Side-chain replacements in an antibody Fv against a Thiomicrospira DNA-binding protein

The target was a DNA-binding protein from Thiomicrospira. The Fv sat on a site built from helices and neighboring loops, where charged side chains bordered exposed leucine, proline and tryptophan surfaces. All structures here were computed, and every effect on binding is a prediction drawn from them rather than a measurement.

Target sequence: MAKPPICKIDQALGKRIQLRRKELGCSAEKLSESIGVSQQQFSRYERGNSKLTASQLINIAHATDTPIGWFSLDIPPDKPFSLIAENNNQYQSFASRELFSRIEQVWPSLSIDQQRAVISVIDAFKLK

Starting Fv: VH: EVQLVQSGAEVKKPGESLKISCKGSGYDFTDLAMHWVRQAPGQRLEWMGSISALFDSTAYNQKFKDRFVFSLDTSVSTAYLQISSLKAEDTAVYYCARVGGPRSHYWGQGTTVTVSS VL: DIQMTQSPSSVSASVGDRVTITCSASQGVGYYLNWYQQKPGKAPKLLIYHISKLASGVPSRFSGSGSGTDFTLTISSLQPEDFATYYCQYLGDGSWTFGGGTKLEIK

Predicted structure:
Amino acid sequence: MAKPPICKIDQALGKRIQLRRKELGCSAEKLSESIGVSQQQFSRYERGNSKLTASQLINIAHATDTPIGWFSLDIPPDKPFSLIAENNNQYQSFASRELFSRIEQVWPSLSIDQQRAVISVIDAFKLK
Amino acid sequence: EVQLVQSGAEVKKPGESLKISCKGSGYDFTDLAMHWVRQAPGQRLEWMGSISALFDSTAYNQKFKDRFVFSLDTSVSTAYLQISSLKAEDTAVYYCARVGGPRSHYWGQGTTVTVSS
Amino acid sequence: DIQMTQSPSSVSASVGDRVTITCSASQGVGYYLNWYQQKPGKAPKLLIYHISKLASGVPSRFSGSGSGTDFTLTISSLQPEDFATYYCQYLGDGSWTFGGGTKLEIK
Repeated sequence: MAKPPICKIDQALGKRIQLRRKELGCSAEKLSESIGVSQQQFSRYERGNSKLTASQLINIAHATDTPIGWFSLDIPPDKPFSLIAENNNQYQSFASRELFSRIEQVWPSLSIDQQRAVISVIDAFKLK
Repeated sequence: EVQLVQSGAEVKKPGESLKISCKGSGYDFTDLAMHWVRQAPGQRLEWMGSISALFDSTAYNQKFKDRFVFSLDTSVSTAYLQISSLKAEDTAVYYCARVGGPRSHYWGQGTTVTVSS
Repeated sequence: DIQMTQSPSSVSASVGDRVTITCSASQGVGYYLNWYQQKPGKAPKLLIYHISKLASGVPSRFSGSGSGTDFTLTISSLQPEDFATYYCQYLGDGSWTFGGGTKLEIK
């Protein structure tokens, strides 16, 4: 399986992971151990030189007591995540029923893995 | 440590332009978006938008899509807010702000702009 | 656009009093809710992040609580330096939305 090329999203995620780790006073060595990767590989994640898997990002969020969406705050809102999280402008009233209908229309075209990812993100927003 | 230092207060007449600077230090300037916030006298904080060097992009609050331009000069670690065709209602304090980790929030000292004839 | 409504808009209180300030969102905000303190002529200062966590150097008399759409900032025993304006903030969609503010004044 070939990974997609490194992109600006990987750099943005890595920088926010590093900033949170430093804010907590936690070493890269200690955090890498808690998520089951080598320190060298963890440093690549922080520099944006290697792609995180969804499960690794979830593990980092848990290990740092950080809402998972925090790591992606700088990413422009036109990605699939913004489809799930960010039609906020459209959820304010009975207009939200129309927005939910749009979600229902898209849902069958998502793969099983995409549907699971959407549910995981929704569950992360509802934690606590 | 991390500082955001803004240019000084400005007194302007309607129709003029101005450019507020916000110089960052103590961090890698290009890593995170710079945000701009306005506060008119006696009013709430109002988010104006943000600019990202990494994504080469700007996001503007709909209210501020006209006459307000964000820019960066990364060689001197400085963000700019340019306001053209000034109106009396542009009288406010303008802040730059940056959010690093969840508890690491940094604000400039604010730039007071007064627009009067 | 999410709307944030603070209540009350102002409070008159004495040193030693317990004060409660509320913030209501037009939709759920997850954990992306902060509280700021602002004194006249100064930039806002972070007090609370992720609903209930104290920012560095913030005295324990400040506390935050709430979930979903309804949130509360509590000051358990007012000190003279606590007279300021308080704002809630949502930032979970990359934009920032502030509440209207609550001005806490000396009685």

Numbering is sequential along each chain, with no antibody scheme. Binder residues carry VH or VL, and unprefixed residues belong to the target. At the start, VH lay along the helical stretch from K8 to E23, VL covered D65 to G69, and both reached W70.

Round 1. With VL G94Y, the binder was expected to bind more tightly. The glycine in CDR-L3 had only grazed L73, whereas the tyrosine lay against the target loop at D74, I75, P76 and P77. Aromatic rings stack well on prolines, and the added burial probably outweighed a lost contact between VH L32 and R16. The replacement was kept.

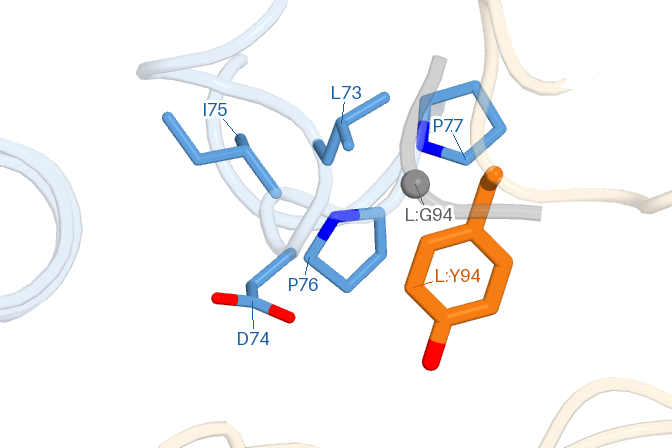
VL G94Y beside target L73 to P77, with the old side chain gray, the new one orange and target residues blue. Each close-up shows one of several predicted models, with close polar atoms joined by dashes; the discussion ignores those that don't recur across predictions.

Round 2. With VH G100Y, VL Y31M and VL K53Y, the modeled binder appeared to hold the target about as tightly as the best design so far. In a shifted pose, VH Y100 traded a backbone hydrogen bond to R16 for contact with L19, VL M31 stayed on P67, and VL Y53 gave up the salt bridge to D65. Gains and losses may have canceled, and the set was dropped.

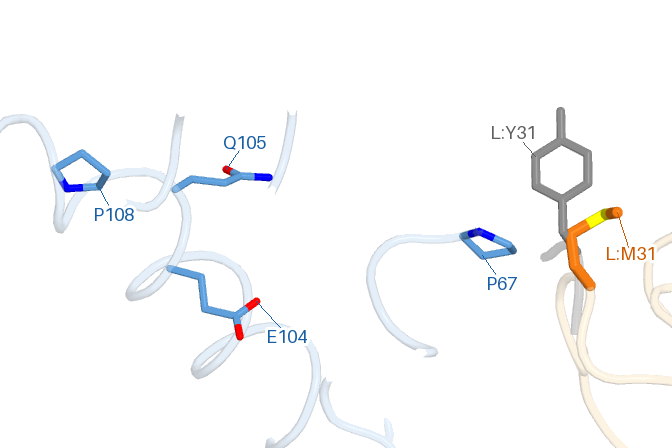
VL Y31M with target P67, E104, Q105 and P108.

Round 3. In the computation, VH G101F appeared to compromise binding. This CDR-H3 glycine had skimmed L19, E23 and W70. The phenylalanine pressed against L19 and E23, while VH S104 lost its hydrogen bonds to E23 and other contacts formed elsewhere. That mixed picture did not settle the cause, though the ring may have been too bulky so near the helix. It was not kept.

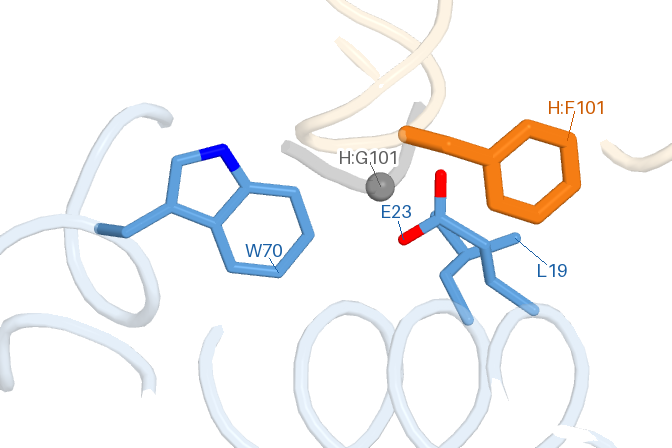
VH G101F with target L19, E23 and W70.

Round 4. The VH G101A variant was predicted to gain affinity. Alanine also reached L19 and E23, and as the pose shifted, the VH A33 backbone bonded to D74, VL H50 met W70 and VL L91 met L73. The VH S104 hydrogen bonds vanished here too, so their loss alone could hardly explain the phenylalanine result. More likely, the space suited a methyl group better than a ring. The alanine was carried forward.

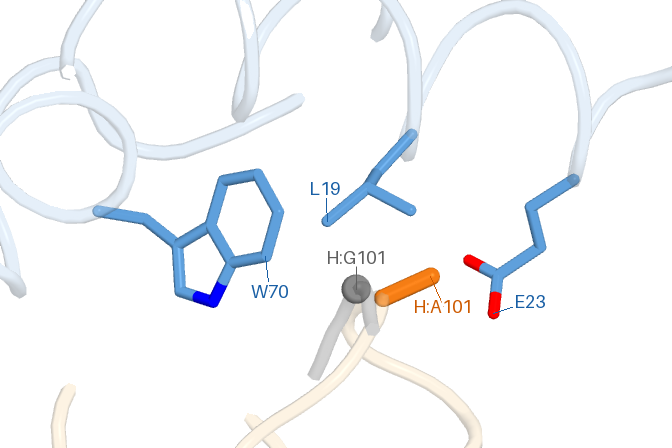
VH G101A with target L19, E23 and W70.

Round 5. After VH D28Y, predicted affinity held. The CDR-H1 aspartate had scarcely reached K15, and the tyrosine rested on both K15 and L19. The extra packing perhaps only repaid the loss of a negative charge near a basic helix. The aspartate stayed.

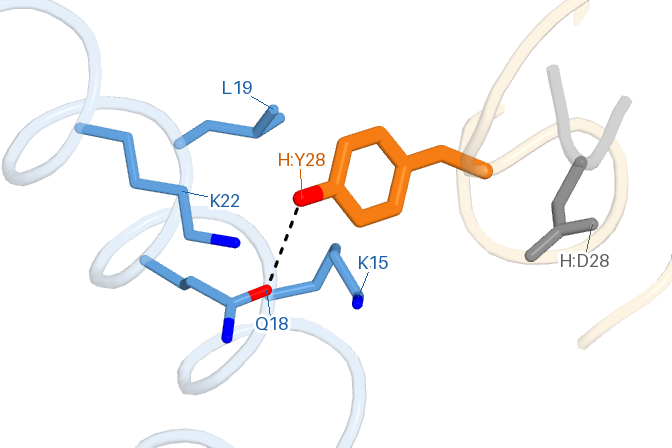
VH D28Y with target K15, Q18, L19 and K22.

Round 6. The VH P102I variant's modeled grip was about as tight as before. Isoleucine preserved the proline's contacts with R20 and W70 and added packing and a backbone hydrogen bond at E23, but neighboring VH A101 came off L19. Either nonpolar side chain seemed to serve, and the proline remained.

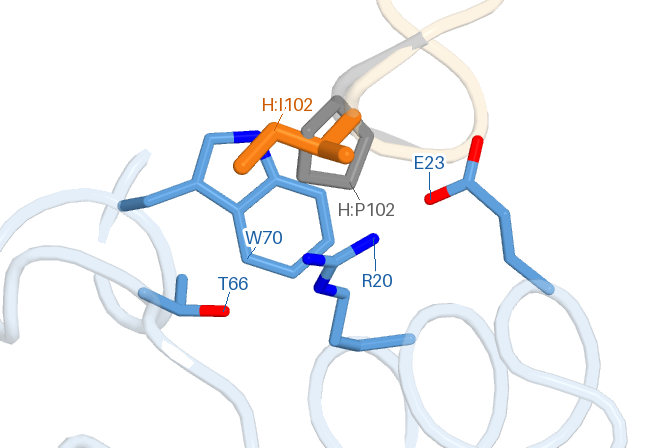
VH P102I with target R20, E23, T66 and W70, the old binder overlaid on the new pose.

Round 7. With VH D31E, VH S104D and VL G30Y, the binder was expected to bind far less tightly. VH E31 retained the salt bridge to K15, and VL position 30 made no lasting contact before or after. VH D104, however, put a carboxylate beside E23, where the serine had been neutral. Repulsion was a plausible cause, although the pose moved, VH R103 gained a salt bridge to E23, and no replacement was tested alone. All three were discarded.

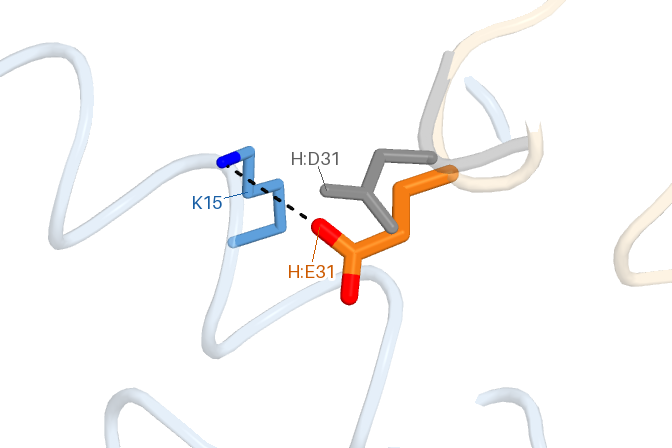
VH D31E with target K15.

Round 8. With VH S57T, the modeled binder appeared to bind about as tightly. The pose shifted, but threonine, like serine, only brushed P76 from CDR-H2. The extra methyl group apparently found little to bury, and the best design so far was unchanged.

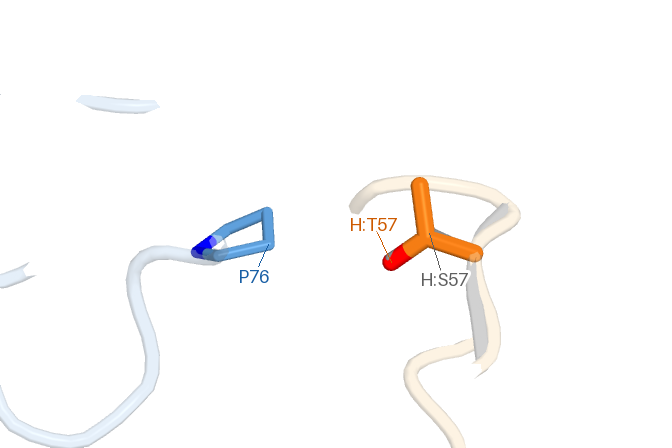
VH S57T with target P76, the old binder overlaid on the new pose.

Round 9. By the prediction, VH L32R compromised binding severely. The CDR-H1 leucine had rested on L19. Arginine left that contact and formed a salt bridge with D74, but also came close to R16, while VH L54 lost touch with Q11. Repulsion and lost hydrophobic packing probably cost more than the ion pair returned, and the leucine was retained.

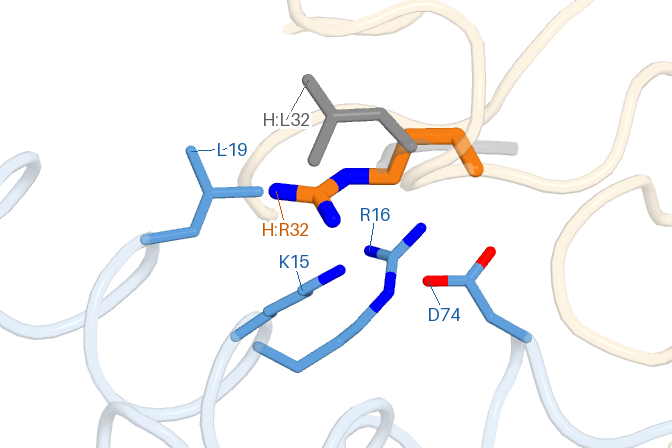
VH L32R with target K15, R16, L19 and D74.

Round 10. The VH L54Y variant was predicted to lose a great deal of affinity. In CDR-H2, leucine had fitted against K8, Q11 and A12. Tyrosine kept the backbone hydrogen bond to K8 and added a hydrogen bond to Q11, yet no longer covered A12. A branched aliphatic side chain may fit over that small alanine as a long, flat ring cannot. The replacement was dropped.

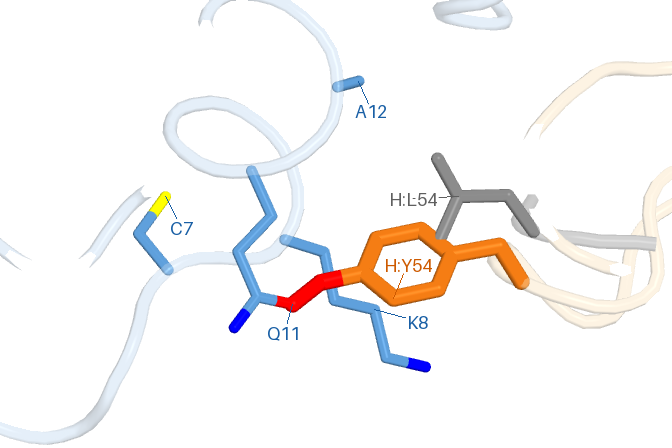
VH L54Y with target C7, K8, Q11 and A12.

Round 11. Following VL Y94W, computed affinity held. The tyrosine by now lay on I75, P76 and P77. Tryptophan covered these too, reached D74 and hydrogen-bonded to its backbone. The smaller ring apparently already supplied most of what this loop could reward, and tyrosine stayed.

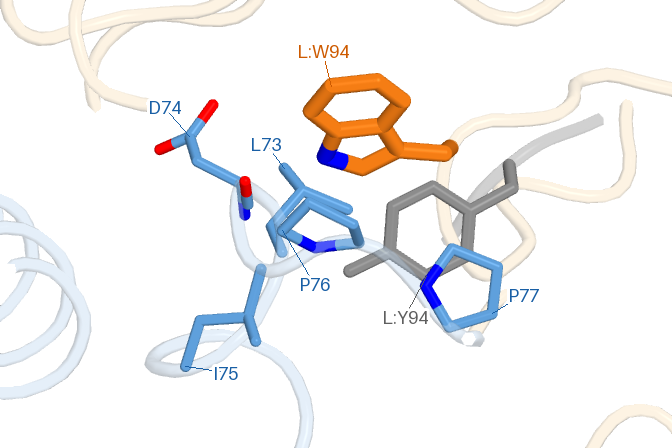
VL Y94W with target L73 to P77, the old binder overlaid on the new pose.

Round 12. The VL Y94F variant's predicted grip was neither clearly tighter nor looser. Phenylalanine remained on P76 and P77, exchanged I75 for D74 and made a main-chain hydrogen bond with L73. Elsewhere, the salt bridge from VH D31 to K15 disappeared and one from VH R103 to E23 formed. The hydroxyl seemed dispensable, but the best design so far kept its tyrosine.

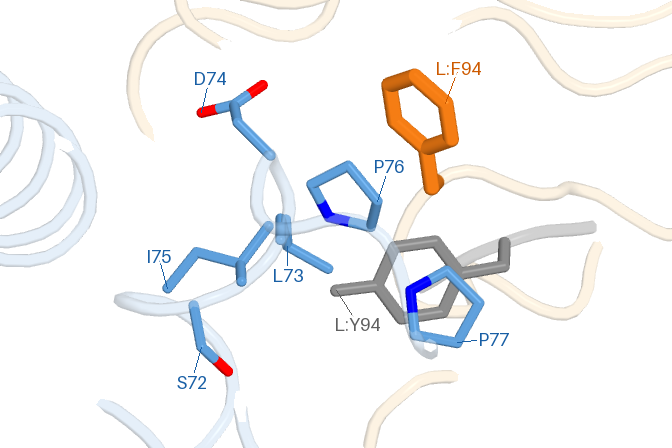
VL Y94F with target S72 to P77.

Round 13. With VH V99E, VH G100E and VH P102W, the binder was expected to bind much less tightly. Both glutamate positions lost their backbone hydrogen bonds to R16, although VH E99 formed a salt bridge with it and a hydrogen bond to W70. VH W102 spread onto T66 and P67, while VH A101 left L19 and VL H50 left W70. Burying charge or crowding CDR-H3 could each have been responsible, and none of the three was kept.

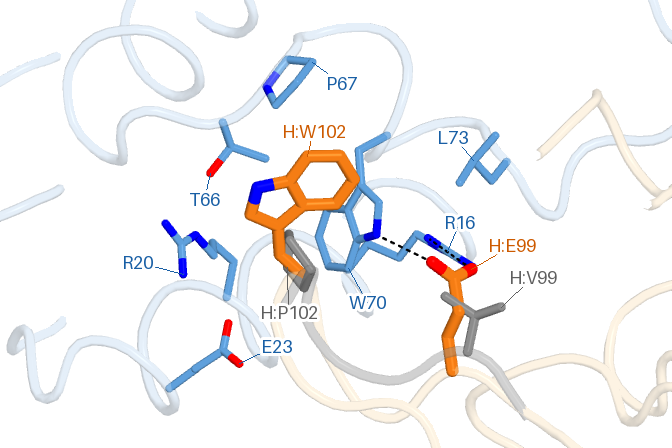
VH P102W and VH V99E with target R16, R20, E23, T66, P67 and W70, the old binder overlaid on the new pose.

Round 14. With VL Y32R, the binder appeared in the model to bind about as tightly. Arginine kept the CDR-L1 tyrosine's hydrogen bond to the G69 backbone but lost its packing on P67 and G69. The pose shifted, and new contacts, including a hydrogen bond from VH H35 to D74, may have compensated. The arginine was not adopted.

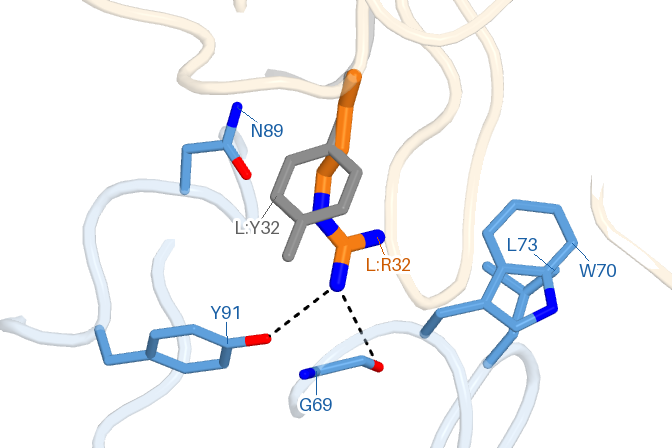
VL Y32R with target G69, W70, L73, N89 and Y91, the old binder overlaid on the new pose.

Round 15. In the computation, VH S57G, VH P102L and VL Y94I together appeared to weaken binding. The pose moved, VH G57 lost a marginal contact with P76, and VH L102 stayed on R20 and W70. VL I94 touched D74 but no longer covered I75, P76 or P77. Losing the ring was the likeliest cause, though it was not isolated. The set was rejected.

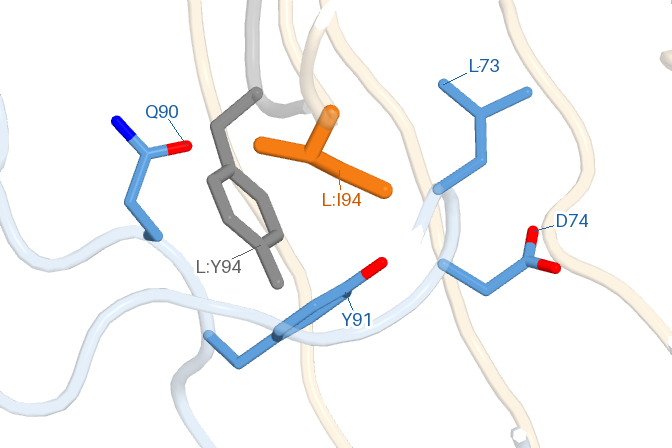
VL Y94I with target L73, D74, Q90 and Y91, the old binder overlaid on the new pose.

Round 16. The variant with VH V99I, VL Q27S and VL Y32L was predicted to gain affinity. VH I99 kept the backbone hydrogen bond to R16, and VL position 27 had no stable contact either way. VL L32 gave up the tyrosine's contacts with G69, stayed on P67 and reached W70 and L73. A better hydrophobic fit there was plausible, but the credit could not be divided. All three were kept.

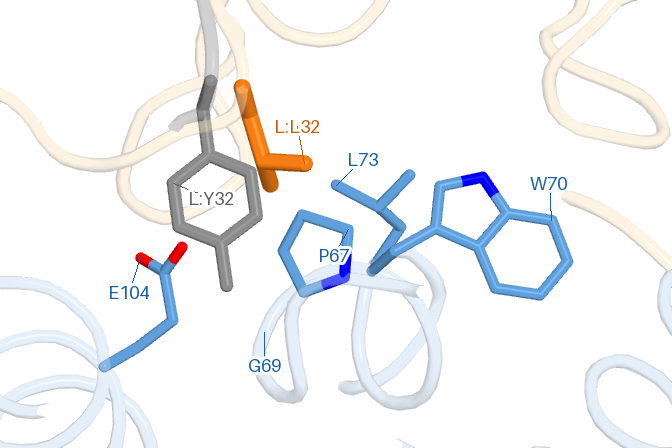
VL Y32L with target P67, G69, W70, L73 and E104, the old binder overlaid on the new pose.

The best design overall came from round 16 and was predicted to bind far better than the starting Fv. It carried VH V99I, VH G101A, VL Q27S, VL Y32L and VL G94Y, and its interface was modeled with confidence.

Final Fv: VH: EVQLVQSGAEVKKPGESLKISCKGSGYDFTDLAMHWVRQAPGQRLEWMGSISALFDSTAYNQKFKDRFVFSLDTSVSTAYLQISSLKAEDTAVYYCARIGAPRSHYWGQGTTVTVSS VL: DIQMTQSPSSVSASVGDRVTITCSASSGVGYLLNWYQQKPGKAPKLLIYHISKLASGVPSRFSGSGSGTDFTLTISSLQPEDFATYYCQYLGDYSWTFGGGTKLEIK

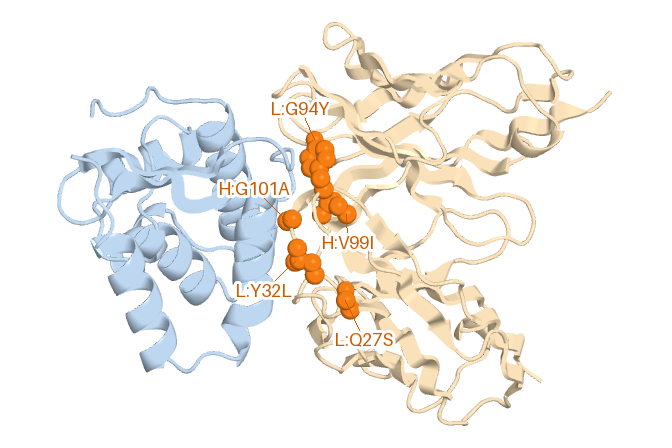
The final complex, with the target pale blue, the binder pale orange and side chains that differ from the start as orange spheres.

Along the target's helix, the predictions favored closely fitting nonpolar side chains: VH L54 over A12, VH L32 on L19, and a small VH A101 against L19 and E23. VH F55 linked the helix to I75 and P76, and proline or isoleucine at VH 102 covered R20 and W70. In VL, they favored an aromatic ring at position 94 against P76 and P77 and, less certainly, leucine at position 32 on P67, W70 and L73. Backbone hydrogen bonds from VH 99 and VH 100 to R16 accompanied this packing, as did salt bridges from VH D31 to K15, VL K53 to D65 and VL D93 to R97. The predictions argued against bulky rings at VH 54 and VH 101 and a positive charge at VH 32 beside R16. On the weaker evidence of combined replacements, they also disfavored acidic residues in CDR-H3, including one next to E23.